# A nanobody against an Enterovibrio HPr domain-containing protein

Target, the Enterovibrio protein or possibly one domain of it: MEEHVKAKVWLTGGFDLHVRPAARLARLMQGYDARVELAETVDGPWVCATRQAALVRLKLRSDYPVYIRASGQDKIAAMSVIVDCLEGVDCQQRENR

Starting nanobody (VHH): EVQLQASGGGFVQPGGSLRLSCAASGSLRRFLAMGWFRQAPGKEREFVSAINLDDPSDSYYADSVKGRFTISRDNSKNTVYLQMNSLRAEDTATYYCAPEKVPLLESSYDYWGQGTQVTVSS

Predicted complex (target, then binder):
């Protein structure tokens, strides 16, 4: 059975995963040899982080937790990057509005 | 801010049992899991076990403790337990608990507390 690295994060206040941040996240995740998935609950349903439209349909918001799982060769690196992005350190600093 | 207190350590003969408790003050809402770690003198701190706070059926064990240790949670309290059976001399260490956002990776939380000493000796 393939092992997942798992995480729980909260989007930083004022940051929501709308069309533009979702597009940036999807592009960022495409650079890793890993399957990274997000969900609104610990049991899913799981959405691939490389799919912008699917990310937007989740409607992830700062007042709700986001569950993440990653598998594959780059799972550790990919998890670190997406956690930092969703917590707003890099994504908020680089987001153009 | 979360403060964690590990307790329940002691002296025990090889093959004996102990039950450790980790009580949390403050909110664990931002964390996926609670983990147990241990550190023997002259060694680096190592992962022992963790339990998913949002899905207690989802638990993790280091290979060295699988089948001997069982992690559990009191649903009515902010308390996690580590039942340690079939203890061996190599289990001698100070045991710490810490919350985790990413189980099996380095914990990002800086507070480890004093820990609780487990000594397995004849």
């Amino acid at each position: 059975m393939e092992e997942h690295v798992k995480a729980k994060v909260w989007l930083t206040g004022g940051f929501d995963l709308h069309v533009r941040p979702a597009a940036r996240l999807a592009r960022l995740m495409q650079g890793y040899d890993a399957r990274v998935e997000l969900a609104e609950t610990v049991d899913g349903p799981w959405v691939c982080a490389t799919r912008q439209a699917a990310l937007v349909r989740l409607k992830l918001r700062s007042d709700y937790p986001v569950y993440i799982r990653a598998s594959g060769q780059d799972k550790i690196a990919a998890m670190s990057v997406i956690v930092d992005c969703l917590e707003g350190v890099d994504c908020q600093q680089r987001e153009n509005r | 801010e979360v403060q964690l207190q590990a307790s329940g350590g002691g002296f025990v003969q090889p093959g004996g049992s102990l039950r450790l408790s980790c009580a949390a003050s403050g909110s664990l809402r931002r964390f996926l899991a609670m983990g147990w770690f241990r550190q023997a003198p002259g060694k680096e701190r190592e992962f022992v076990s963790a339990i998913n706070l949002d899905d207690p059926s989802d638990s993790y064990y280091a290979d060295s403790v699988k089948g001997r240790f069982t992690i559990s949670r009191d649903n009515s309290k902010n308390t996690v337990y580590l039942q340690m059976n079939s203890l061996r001399a190599e289990d001698t260490a100070t045991y710490y608990c810490a919350p985790e956002k990413v189980p099996l990776l380095e914990s990002s939380y800086d507070y480890w507390g004093q820990g609780t000493q487990v000594t397995v000796s004849s």

The site centred on a target strand carrying Lys6, Ala7 and Lys8, with Tyr67 on another strand, Trp10, Val42 and Asp43 in loops, and Ile76 and Glu87 in helices. All three nanobody loops, CDR1, CDR2 and CDR3, reached it. Numbering runs sequentially along each chain, without an antibody scheme, and residues belong to the nanobody unless identified as the target's.

All structures and binding effects described here were computed, not measured. Each variant was built on and compared with the baseline, the best design up to that point.

## CDR3 beside the target strand

P103I was predicted to improve binding greatly. Pro103 in CDR3 had only grazed target Lys6, whereas Ile103 formed a backbone-to-backbone hydrogen bond with it. The backbone of Phe31 also gained a hydrogen bond to target Lys8. Proline has no amide hydrogen to donate, so replacing it probably let the loop pair with the strand. This variant became the baseline.

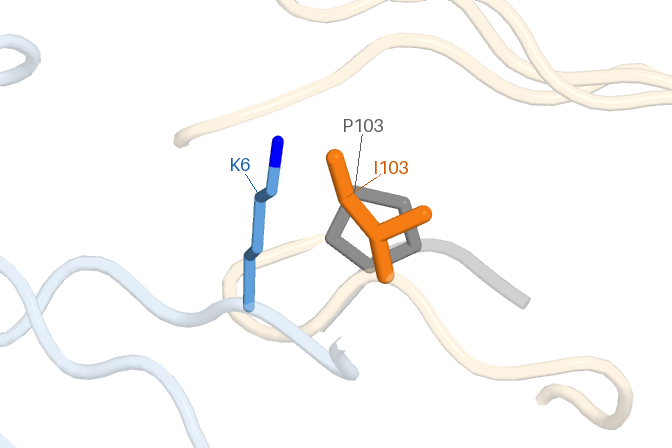
P103I beside target Lys6, with the old side chain gray, the new one orange and target residues blue. Only one of the repeated predictions is pictured each time, with dashes for its possible hydrogen bonds; the discussion ignores those that don't recur across predictions.

With L104G, predicted binding was essentially unchanged. Leu104 in CDR3 had brushed target Val5, and glycine made similarly marginal contact with target Val5 and Ile76. The leucine side chain apparently contributed little, and the baseline stayed as it was.

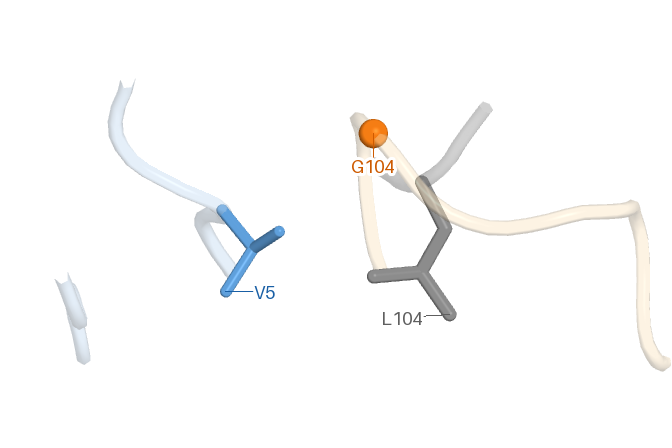
L104G with target Val5.

D110G also left predicted binding about the same. Neither aspartate nor glycine at this CDR3 position held a steady contact with the target, consistent with the charge mattering little. The substitution was not kept.

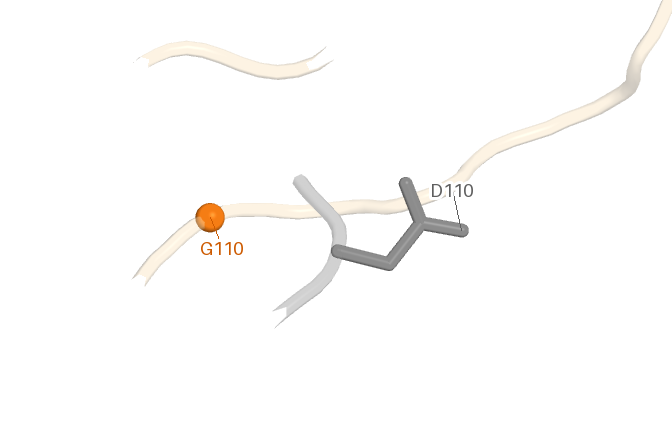
D110G, with no target residue near enough to draw.

## CDR1 and CDR2 around target Lys6 and Lys8

F31E was inferior by the score and was dropped. Phenylalanine and glutamate at this CDR1 position made the same backbone hydrogen bond to target Lys8, so the contacts did not explain the decline. The aromatic ring may have supported the loop's own shape.

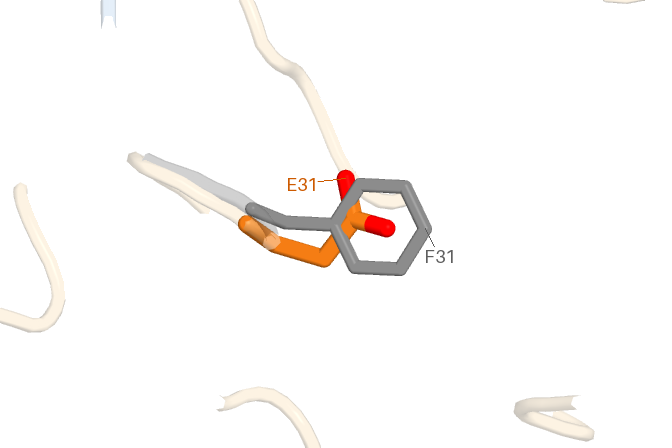
F31E, with no target residue within drawing range.

N52S+D58L was predicted to impair binding severely. In the baseline's CDR2, Asn52 lay at the edge of target Val42 and Asp58 formed a salt bridge with target Lys6. The variant could not be placed reliably on the target. Leucine cannot pair with a lysine's charge, which suggests a cause, but the two substitutions were not tested separately.

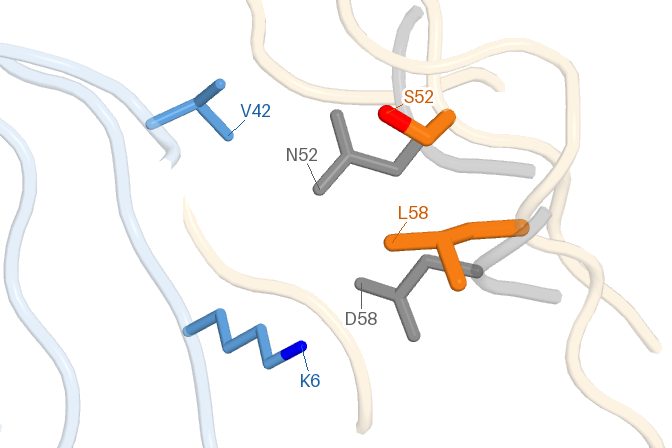
N52S+D58L with target Lys6 and Val42.

Predicted binding was greatly reduced by D54A. Asp54 in CDR2 had formed a salt bridge with target Lys8, hydrogen-bonded to target Tyr67, and rested against that tyrosine and target Val42. Alanine retained only the valine contact, and Phe31 lost its backbone bond to target Lys8. A methyl group evidently could not replace a carboxylate serving both a charged partner and a hydrogen-bond donor, and Asp54 stayed.

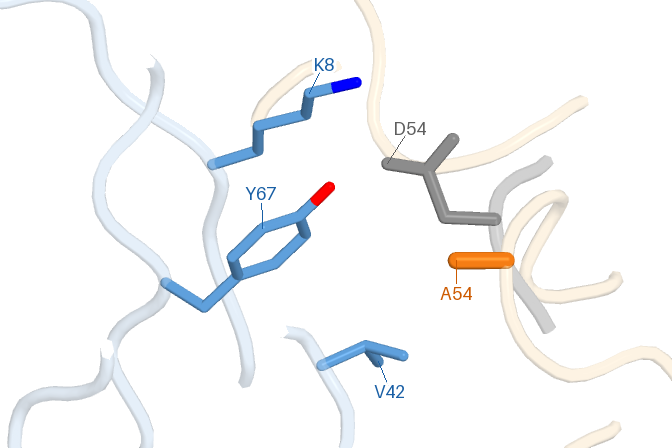
D54A among target Lys8, Val42 and Tyr67.

## CDR3 and its neighbouring loops

E100G was superior by the score and became the baseline. Neither residue at this CDR3 position touched the target consistently, and neighbouring Lys101 lost its backbone hydrogen bond with target Lys8. The contacts therefore did not account for the gain, although glycine's flexibility may have eased the loop's fit.

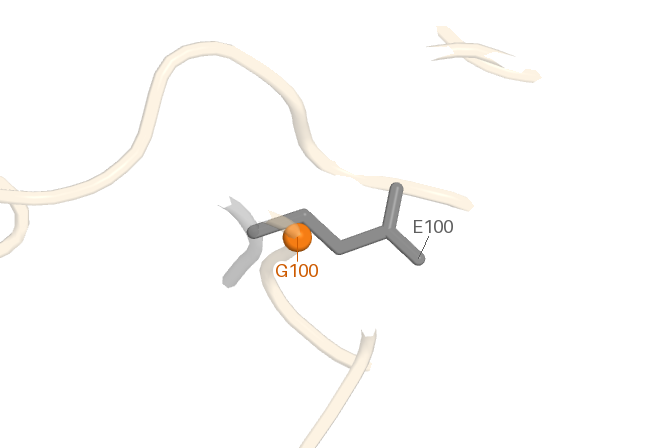
E100G, with no target residue close enough to show.

N52F+V102Q was far inferior by the score. In CDR2, Phe52 pressed against target Val42, which asparagine had only skimmed. In CDR3, Val102 had been lying against target Met79, whereas glutamine met target Ala7 instead, and Lys101 regained its backbone bond with target Lys8. A polar amide may have suited this nonpolar patch poorly, or the ring may have crowded CDR2. Neither effect was isolated, and neither substitution was kept.

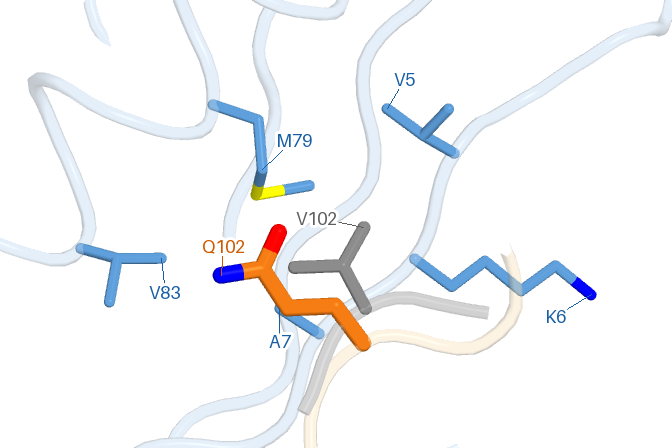
V102Q with target Val5, Lys6, Ala7, Met79 and Val83.

R30G+L104G was predicted to improve binding. Arg30 in CDR1 had leaned on target Trp10 and formed a salt bridge with target Glu87; glycine only skirted target Lys8 and Trp10. In CDR3, Leu104 had by then been contacting target Glu3, while glycine lightly touched target Glu2 and Val5. Val102 gained contact with target Val5, and Arg29 and Phe31 lost their backbone bonds to target Lys8.

The smaller residues may have allowed the loops to settle differently. L104G alone had been neutral, but on an earlier baseline, so the gain could not be assigned to R30G. Both substitutions were carried forward.

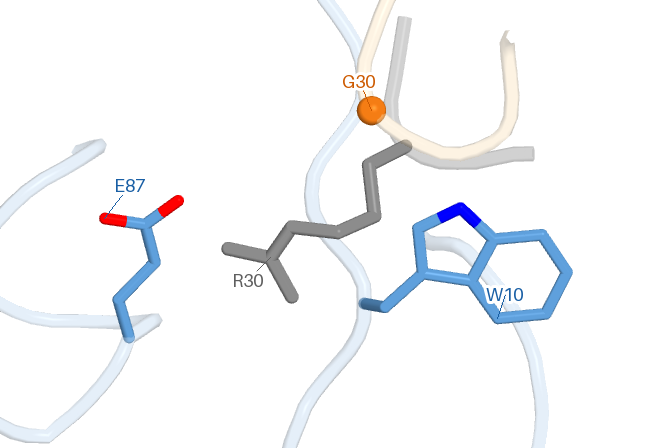
R30G with target Trp10 and Glu87.

## The face around target Lys8 and Tyr67

D54T greatly reduced predicted binding, and the variant had no dependable binding pose. Asp54 in CDR2 had been nestled among target Lys8, Val42 and Tyr67, with its salt bridge and hydrogen bond intact. Threonine can form hydrogen bonds but is uncharged and branched near the backbone, so polarity alone seemed insufficient.

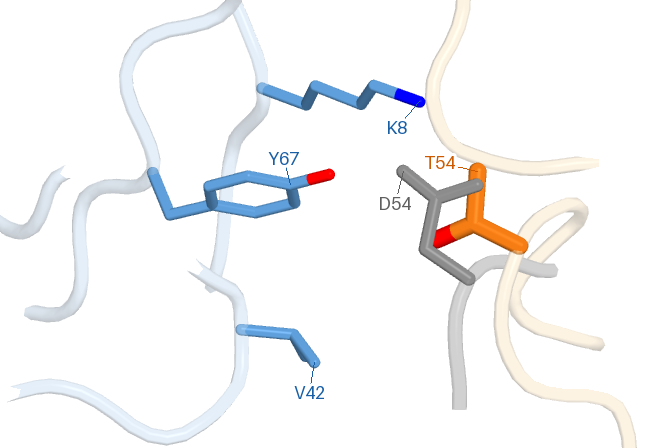
D54T with target Lys8, Val42 and Tyr67.

R29K+D58N, although chemically conservative, was predicted to impair binding sharply. Lys29 in CDR1 lay against target Trp10 as arginine had. In CDR2, Asn58 offered target Lys6 a hydrogen bond in place of the salt bridge. Losing the charge pair was a plausible cause, in keeping with the earlier variant containing D58L, though R29K may have contributed. The baseline was retained.

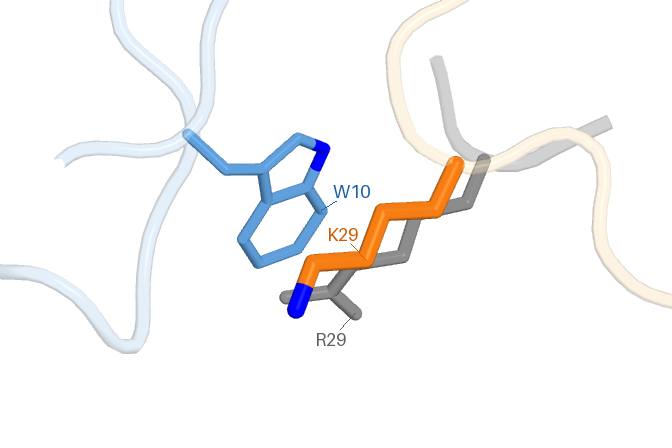
R29K beside target Trp10.

D54M was far inferior by the score, and its position on the target was uncertain. Methionine is flexible and could in principle contact a valine or an aromatic ring. However, it could not reproduce the charge pairing that Asp54 had provided from CDR2 to target Lys8, and it is a poor hydrogen-bond partner for target Tyr67.

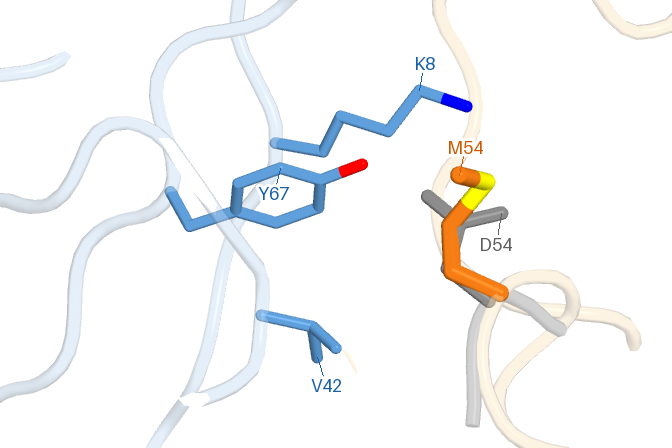
D54M near target Lys8, Val42 and Tyr67.

For L32Y+I103V, predicted binding was greatly reduced. Leu32 in CDR1 had fitted against target Lys6, Ala7, Lys8 and Tyr67, while Ile103 in CDR3 lay along target Lys6 and bonded to its backbone. No reliable complex emerged for the variant. Valine keeps the backbone amide hydrogen, which made crowding by tyrosine the more appealing explanation, but an unproven one.

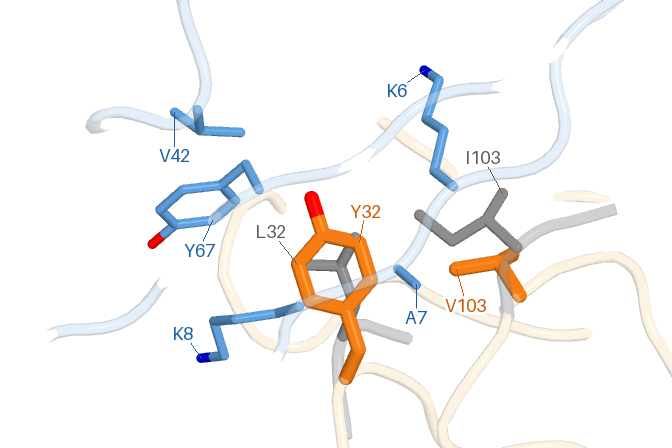
L32Y+I103V with target Lys6, Ala7, Lys8, Val42 and Tyr67.

## The target strand and its flanks

G104F was predicted to impair binding greatly. Gly104 in CDR3 had sat just within reach of target Glu2 and Val5, whereas phenylalanine found no steady partner. Arg29, Phe31 and Lys101 regained backbone bonds to target Lys8, but Asp54 no longer lay snugly against that lysine, Asp55 left target Val42, and Val102 left target Val5. Since leucine had been tolerated earlier, the rigid ring may have shifted the pose. The restored hydrogen bonds did not compensate, and glycine stayed.

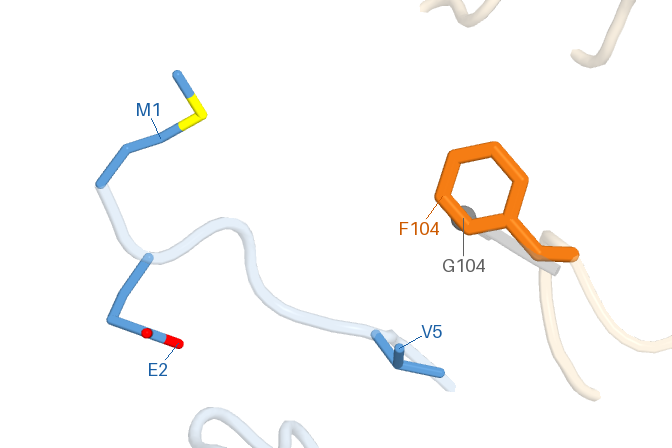
G104F with target Met1, Glu2 and Val5.

Predicted binding was about unchanged with I103L. Leucine preserved both the backbone hydrogen bond and the close contact between this CDR3 position and target Lys6. Side-chain branching thus seemed to matter little, which supported a backbone explanation for the effect of P103I. Isoleucine remained in the baseline.

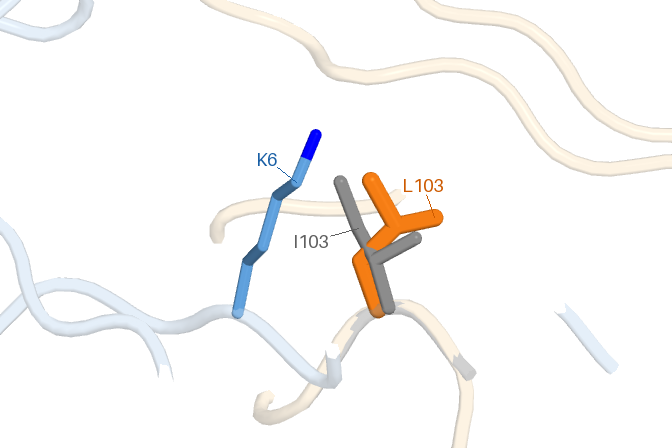
I103L against target Lys6.

D54L was inferior by the score, by a wide margin, and gave no trustworthy pose. Leucine resembles aspartate in branching but offers neither a charge for target Lys8 nor a hydrogen-bond acceptor for target Tyr67. Shape alone apparently did not satisfy this CDR2 position.

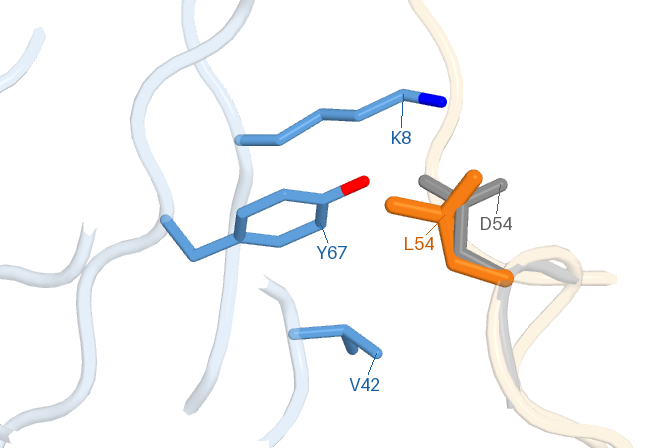
D54L laid onto the baseline's pose, with target Lys8, Val42 and Tyr67.

L32F+I103G greatly reduced predicted binding and left the docking unresolved. The CDR1 ring may have been too bulky for Leu32's place between the target strand and target Tyr67. Glycine in CDR3 also removed the side chain that had lain against target Lys6, and may have loosened the backbone pairing. Either substitution could have been responsible.

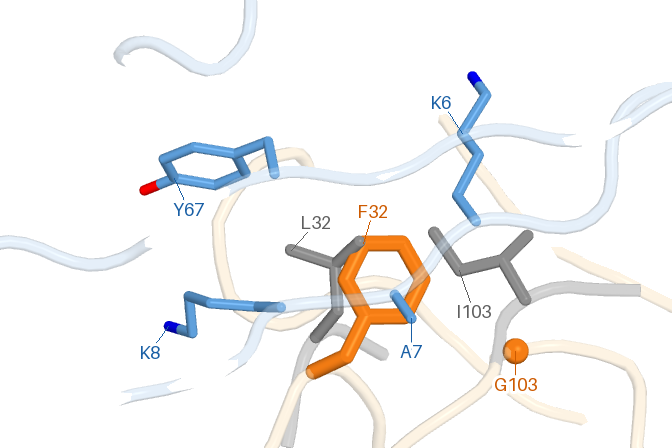
L32F+I103G with target Lys6, Ala7, Lys8 and Tyr67.

R29L+D54N was predicted to impair binding severely, again without a credible pose. In CDR1, leucine replaced the arginine that had rested on target Trp10. In CDR2, asparagine kept aspartate's size and hydrogen-bonding ability but lacked the charge for target Lys8. This agreed with the other substitutions of Asp54, although R29L prevented a clean test of charge.

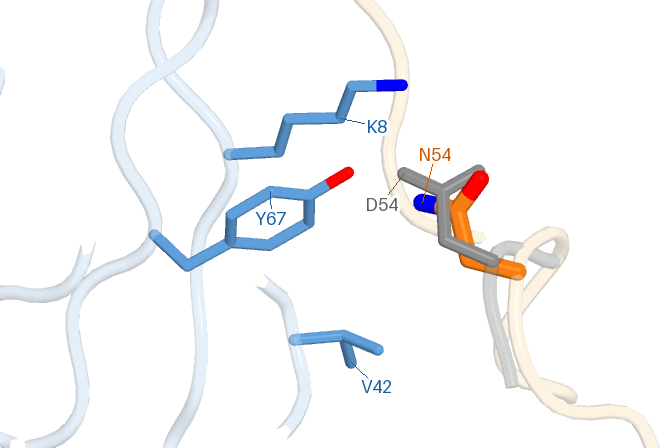
D54N with target Lys8, Val42 and Tyr67.

## The interface as a whole

The best design carried R30G+E100G+P103I+L104G. It was far superior to the starting nanobody by the score, and its interface was predicted with moderate confidence.

Final nanobody: EVQLQASGGGFVQPGGSLRLSCAASGSLRGFLAMGWFRQAPGKEREFVSAINLDDPSDSYYADSVKGRFTISRDNSKNTVYLQMNSLRAEDTATYYCAPGKVIGLESSYDYWGQGTQVTVSS

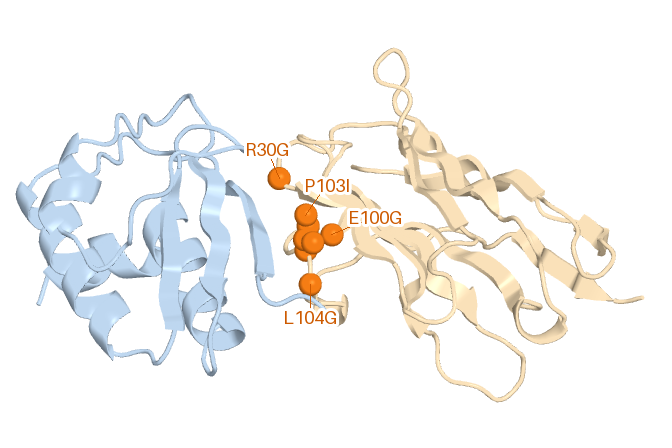
The final complex, with the target pale blue, the nanobody pale orange and side chains that differ from the start as orange spheres.

The predictions favored a binder that complemented the target's strand lysines in both charge and backbone geometry. Asp54 had the firmest support: it engaged target Lys8 and Tyr67, and every variant that replaced it fared far worse. Asp58 paired with target Lys6, to which framework Tyr60 also hydrogen-bonded, although its importance rested on double substitutions. Position 103 favored a residue able to bond to the backbone of target Lys6, with isoleucine and leucine serving about equally.

Around these anchors, Leu32 fitted between the target strand and target Tyr67, Val102 met target Val5 and Met79, and Leu105 met target Ile76, all with moderately sized aliphatic side chains. Arg29 rested on target Trp10. Asp55 touched target Val42 but sat near the like charge of target Asp43, and was never varied. Glycine was favored at position 100 and, as a pair, at positions 30 and 104.

The predictions argued against uncharged residues at position 54, proline at 103, phenylalanine at 104 and glutamate at 31. Less directly, they discouraged aromatic rings at 32 and loss of the charge at 58. Extra backbone hydrogen bonds to target Lys8 were not, by themselves, a sign of better predicted binding.